# Editing a nanobody against the recombination protein NinB

The nanobody covers a largely helical surface of its target, the recombination protein NinB, where aromatic and aliphatic side chains lie among negatively charged glutamates. Every structure and outcome described here is a computer prediction, and none comes from an experiment.

Target sequence: MTKQTYLLRSEAIRNNAIDTILSLPLDDKSPHEIHVKEPKRTKAQNDRLWPMLQDVSRQVLWHGQRLAPEDWKDIFTALWLKTKKLEQRIVPGIDGGVVLLGVRTSKMRKASMTELIEIMFWFGAERNVRWSDDSRREYEWAQRTGKAA

Starting nanobody: QVQLQESGGGLVQAGGSLRLSCAASGRTDSINAVGWFRKAPGKEREFVAAISLKLGLTYYADSVKGRFAFSRDNAKNTVYLQMNSLKPEDTAVYYCVAASKMAENPRLAEEWDYWGQGTQVTVSS

This is the structural model for those sequences.
């Protein structure tokens, strides 16, 4: 089950959080937990792509499932590798089989970051994704610096 | 300044094909995407298709998916739109468009910085 986090920066976000709480079942044996705290950033949350991945995660059901931002990162980086005609990394699993390794976006060059942002824009347009203020701040910054001639 | 020159429009029977061309000149090194919009009499301007020049990603309006396809000739700075299985509903003036910025939503006309003069496509029944 996905973990949901709301950063209460606007009334719209506050209202979404309230709606989520109201939809949760009450169960004395197995209750839901609600955590309210000041945010502490993780390494993943310091990634410039994170706000866009969150926007997609919140708004798009993928084949009937809501995927975490980390899952969406894997999906978008897989498409990015394909556009570069690069193979995804595949390694053997401990118990046999294979494991598909994702791309570390926190270490990407700015030009590759700009390409990933473009992929997300086009995907989001197709799926009517509304980009948050946090997302706009990051990709507008990238557009200014990524287009420096 | 970027200038866009369309060609390849004309009259064709339903079920036929046309290939539109869009040649770019001027400061073309700053162009990130090329696309097509069309305007039919009595209708609002509508998005047709777009291609990201750097990534090769394509995006087609639902009404043209499977019938229209991009190709390009980088040596000539030219993008082509192959239009197959044409229908009378495809009759319109087709405008080539280009953008220097990363387009948030290629369906929106305001995302496109440069517009060609248009080329008429007429599909007879």

At the outset, the binder's CDR2 loop gathers Ala50, Ser52, Leu57 and Tyr59 around target Trp122, while its Lys54 forms a salt bridge with target Glu115. From CDR3, Met102 rests against target Glu118, Glu104 against target Phe121, and Pro106 against target Trp122 and Ala125.

All edits are in the binder. Each mutant is made from, and compared with, the working design, meaning the best sequence so far.

## Ala33Tyr and Leu57Pro

With Ala33Tyr and Leu57Pro, the mutant is expected to be a much weaker binder. It has no reliable pose on NinB, so only the old contacts offer clues. Leu57 lies against target Leu79, Thr83, Ile119 and Trp122, and Ala33 grazes that tryptophan. Proline may give up hydrophobic contact and distort the backbone, or tyrosine may be too large.

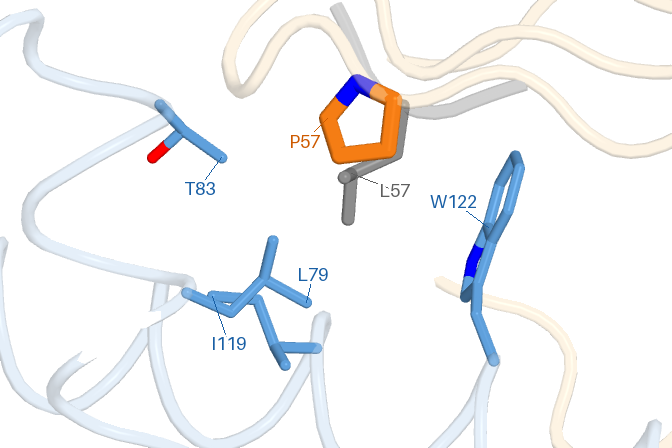
Leu57Pro is overlaid on the earlier pose, with the old side chain in gray, the new one in orange, and target Leu79, Thr83, Ile119 and Trp122 in blue. Throughout, dashed lines are the polar contacts of just the one model drawn; only those that persist from model to model count as bonds in the text.

## Ala33Val and Lys101Asp

The pairing of Ala33Val with Lys101Asp is computed to be unfavorable, and its placement is uncertain. Valine adds bulk near target Trp122. Lys101 has no lasting contact, but reversing its charge could be costly near an acidic surface.

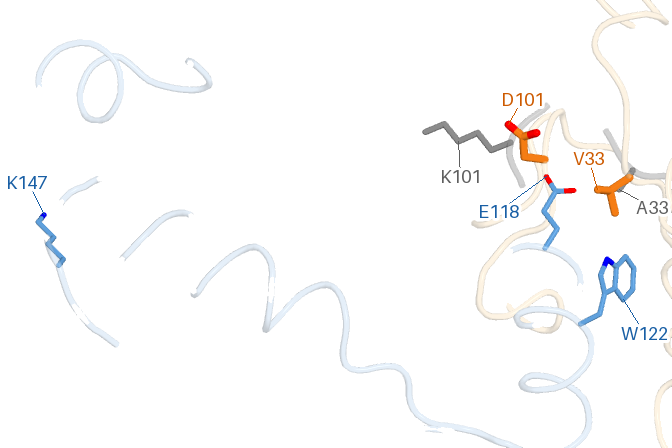
Lys101Asp and Ala33Val appear with target Glu118, Trp122 and Lys147.

## Asn32Tyr and Met102Ile

The mutant carrying Asn32Tyr and Met102Ile is expected to be a stronger binder. Where methionine meets only target Glu118, isoleucine also reaches target Thr114 and Phe121, suggesting that a branched hydrophobic side chain fits this helix better. In CDR1, Tyr32 brushes target Thr114, Glu118 and Thr145, whereas asparagine makes no consistent contact. Either edit could be responsible, and both enter the working design.

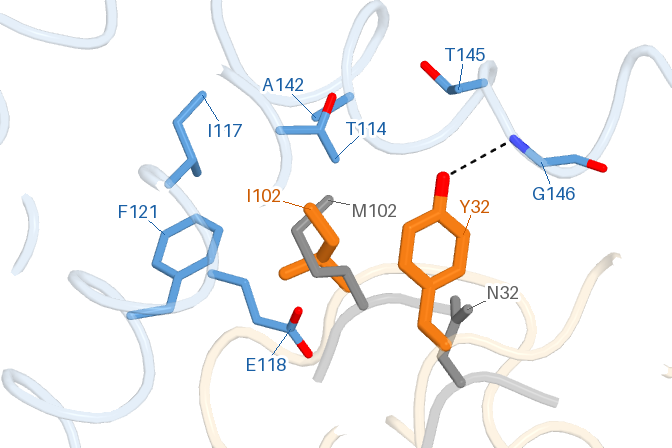
Met102Ile and Asn32Tyr are shown with target residues including Thr114, Glu118, Phe121 and Thr145.

## Ser52Gly and Asn105Ser

Together, Ser52Gly and Asn105Ser are computed to be strongly unfavorable, leaving no trustworthy pose. In the working design, Ser52 hydrogen-bonds to target Glu118 and sits against target Trp122, while Asn105 only skims target Ala125. Glycine removes the hydroxyl and may loosen CDR2, although the other edit could contribute.

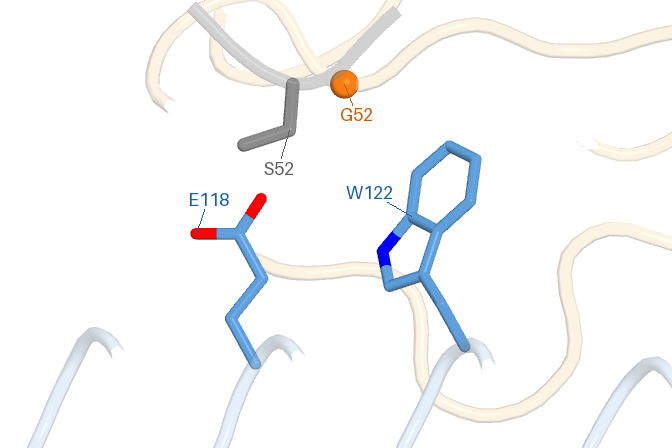
Ser52Gly is drawn beside target Glu118 and Trp122.

## Asp29Ile and Pro106Phe

A weaker binder is expected from Asp29Ile with Pro106Phe. Phenylalanine keeps proline's contact with target Trp122 and adds target Ala125, but the backbone of binder Ala103 loses a hydrogen bond to the tryptophan. Position 29 has no stable contact before or after. The lost bond may matter, yet the cost cannot be assigned to either edit.

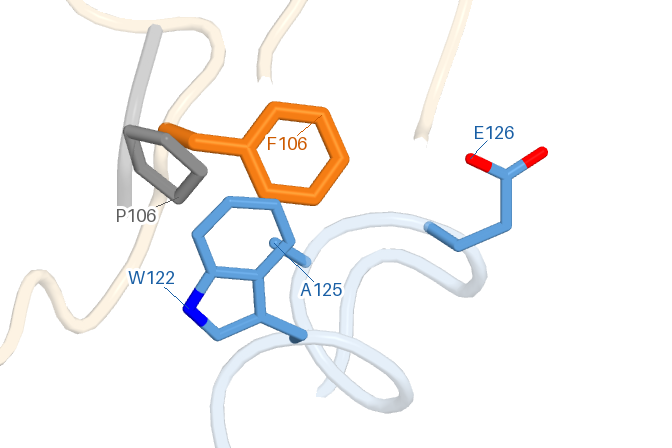
Pro106Phe is seen with target Trp122, Ala125 and Glu126.

## Ser52Gly and Leu55Pro

Combining Ser52Gly with Leu55Pro is computed to be unfavorable. Proline retains leucine's contacts with target Thr83, Glu115, Glu118 and Ile119 and gains a backbone hydrogen bond to the threonine. Glycine, however, loses the bond to target Glu118 and scarcely reaches target Trp122, making it the likelier cause.

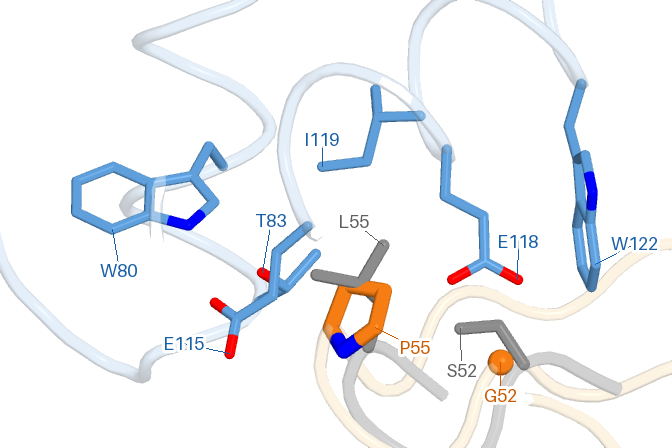
Leu55Pro and Ser52Gly appear among target residues including Thr83, Glu115, Glu118 and Trp122.

## Leu57Lys and Pro106Gln

Leu57Lys and Pro106Gln give a mutant that is expected to be a far weaker binder, with no dependable pose. Both original residues lean on target Trp122, and Leu57 also meets target Leu79 and Ile119. Burying charged or polar groups there would probably strip away their water without supplying good replacement partners.

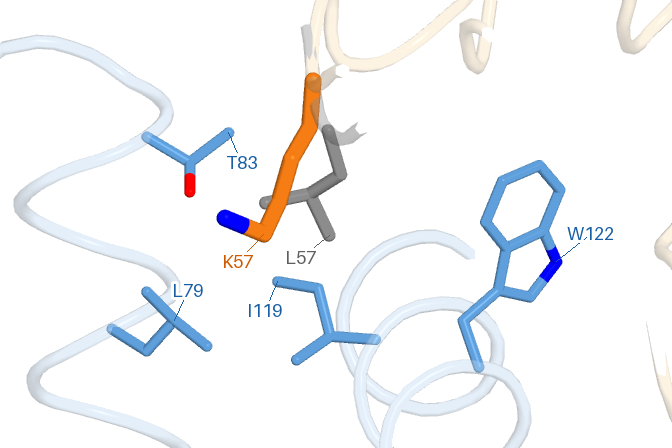
Leu57Lys is shown with target Leu79, Thr83, Ile119 and Trp122.

## Tyr32Gln and Leu55Trp

Tyr32Gln plus Leu55Trp is computed to be highly unfavorable. The mutant cannot be placed with confidence. Leu55 fits among target Thr83, Glu115, Glu118 and Ile119, where tryptophan may simply lack room. Losing the light contacts of binder Tyr32 could add to the cost.

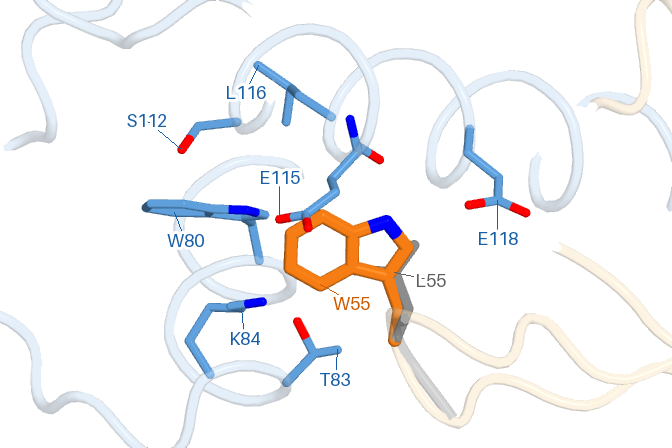
Leu55Trp is overlaid on the earlier pose, near target residues including Trp80, Thr83, Glu115 and Glu118.

## Leu55Asp and Asn105Gly

With Leu55Asp and Asn105Gly, a much weaker binder is expected, and no convincing pose emerges. Aspartate would replace a hydrophobic contact with a negative charge beside target Glu115 and Glu118, so repulsion is plausible. Asn105 has little contact to lose, though glycine could make CDR3 more flexible.

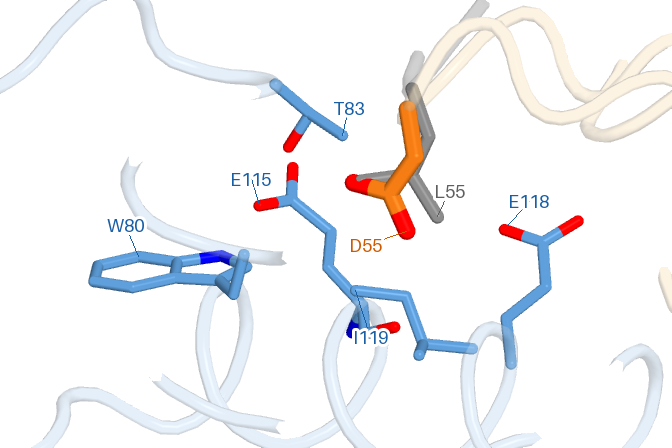
Leu55Asp is overlaid on the earlier pose, with target Trp80, Thr83, Glu115, Glu118 and Ile119.

## Ile51Leu and Leu55Pro

The combination of Ile51Leu and Leu55Pro is computed to be roughly neutral. Either residue at position 51 merely grazes target Trp122, and proline keeps leucine's contacts except that with target Glu118. Binder Ser52 loses its hydrogen bond, perhaps offset by binder Lys54 and Asn105 settling against target Glu115 and Ala125, respectively. The working design stays unchanged.

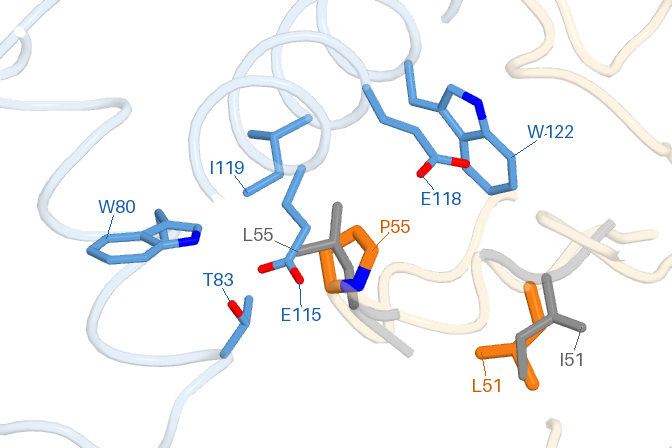
Leu55Pro and Ile51Leu are drawn with target residues including Thr83, Glu115, Ile119 and Trp122.

## Lys54Arg and Glu104Ile

The Lys54Arg and Glu104Ile mutant is expected to be a much stronger binder. Lys54 only brushes target Lys84 and Glu115 in the working design. Arginine, whose guanidinium group can serve several partners at once, forms a salt bridge with target Glu118 and hydrogen-bonds to both the side chain and backbone of target Thr114.

At position 104, glutamate lies against target Phe121 and Trp131, while isoleucine lies against target Phe121 and Tyr139. A hydrophobic side chain probably suits these aromatic neighbors better than a charge does. Both edits are carried forward, with their separate shares unknown.

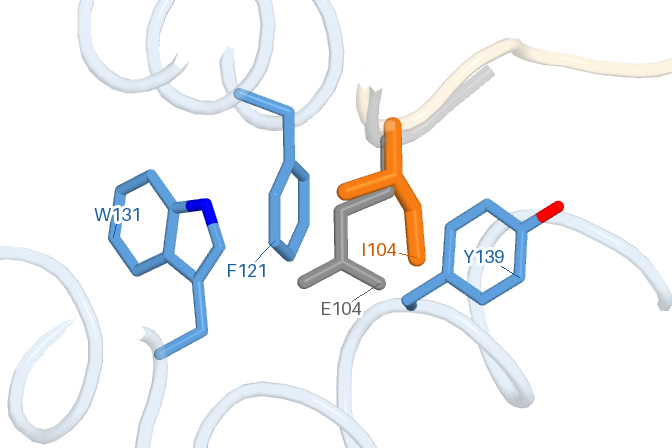
Glu104Ile appears with target Phe121, Trp131 and Tyr139.

## Ser52Val and Pro106Phe

Introducing Ser52Val and Pro106Phe is computed to be very unfavorable, and the pose is unresolved. Both positions adjoin target Trp122, so enlarging them together may crowd it. Valine also cannot reproduce serine's hydrogen bond to target Glu118.

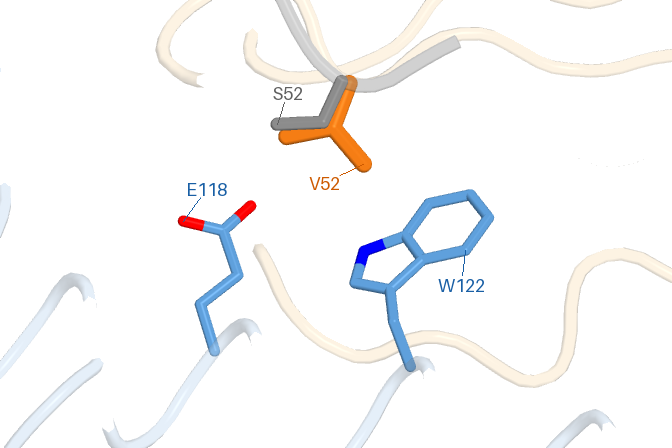
Ser52Val is shown beside target Glu118 and Trp122.

## Pro106Phe and Trp112Tyr

When Pro106Phe comes with Trp112Tyr, the mutant is expected to be a stronger binder, and it becomes the working design. Phenylalanine spans target Trp122, Ala125 and Glu126, whereas proline meets only the tryptophan. Neither residue at binder position 112 makes a persistent contact.

The broader coverage may help, but the earlier mutants containing Phe106 fare worse. Its value therefore seems to depend on the surrounding sequence, and an indirect effect of Tyr112 remains possible.

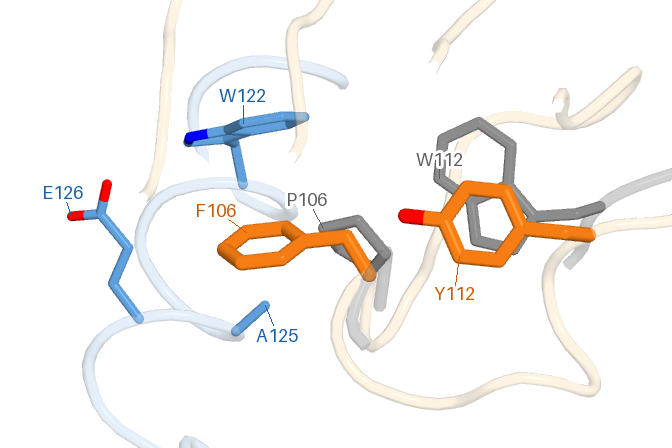
Pro106Phe and Trp112Tyr are seen with target Trp122, Ala125 and Glu126.

## Ser52Val and Ala103Val

Ser52Val with Ala103Val is expected to leave binding about the same, and neither edit is kept. Val52 rests against target Glu118 but lacks serine's hydrogen bond and its contact with target Trp122. Position 103 skims target Phe121 before and after. Gains elsewhere, including a salt bridge from binder Lys65 to target Glu126, may compensate.

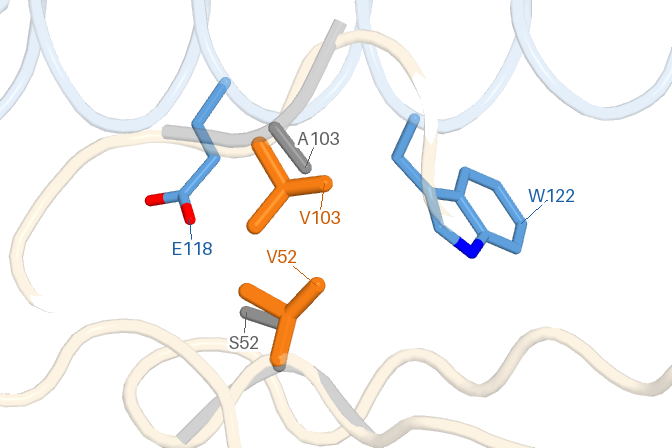
Ser52Val and Ala103Val appear with target Glu118 and Trp122.

## Asp29Ser and Ser52Val

Asp29Ser alongside Ser52Val is computed to be strongly unfavorable. Position 29 still has no regular contact. Val52 loses the bond to target Glu118 and hardly reaches target Trp122, while binder Phe106 parts from target Glu126. The preceding mutant tolerates similar losses, so the contacts do not fully explain the size of this drop.

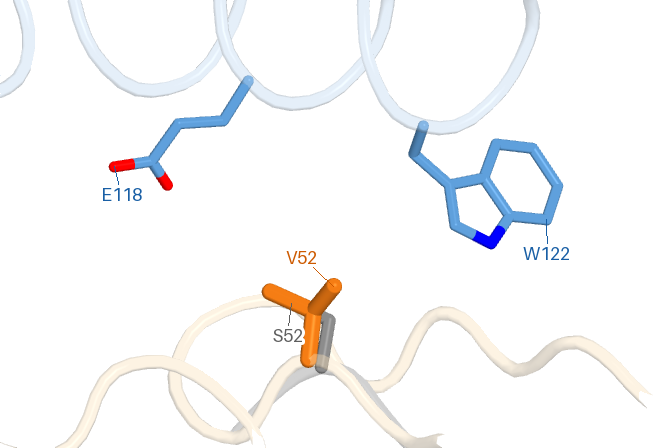
Ser52Val is drawn with target Glu118 and Trp122.

## The resulting design

The best design overall carries Asn32Tyr, Lys54Arg, Met102Ile, Glu104Ile, Pro106Phe and Trp112Tyr. It has a confidently modelled interface and is expected to be a much stronger binder than the starting nanobody.

Final sequence: QVQLQESGGGLVQAGGSLRLSCAASGRTDSIYAVGWFRKAPGKEREFVAAISLRLGLTYYADSVKGRFAFSRDNAKNTVYLQMNSLKPEDTAVYYCVAASKIAINFRLAEEYDYWGQGTQVTVSS

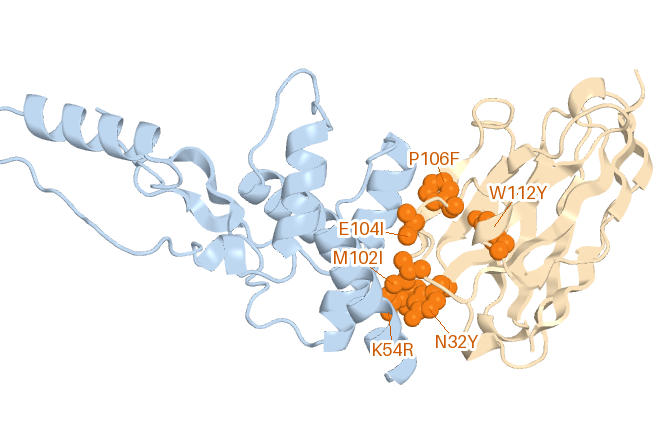
The whole complex shows NinB in pale blue and the nanobody in pale orange, with side chains that differ from the start as orange spheres.

## What NinB wants from a binder

The predictions favor hydrophobic side chains against the target's aromatic residues: binder Leu57 and Phe106 on target Trp122, Ile104 on target Phe121, and both Ile102 and Ile104 on target Tyr139. Around target Glu118, they favor hydrogen-bond donors, namely a positively charged Arg54 and a small Ser52 on the binder. Nearby, binder position 55 suits a moderately sized nonpolar residue such as leucine, with proline tolerated in one pairing.

They disfavor mutants with aspartate or tryptophan at binder position 55, proline or lysine at 57, or added bulk at 33, and no mutant replacing Ser52 comes out ahead. Because every edit comes paired with another, these preferences are inferences that may shift with the surrounding sequence.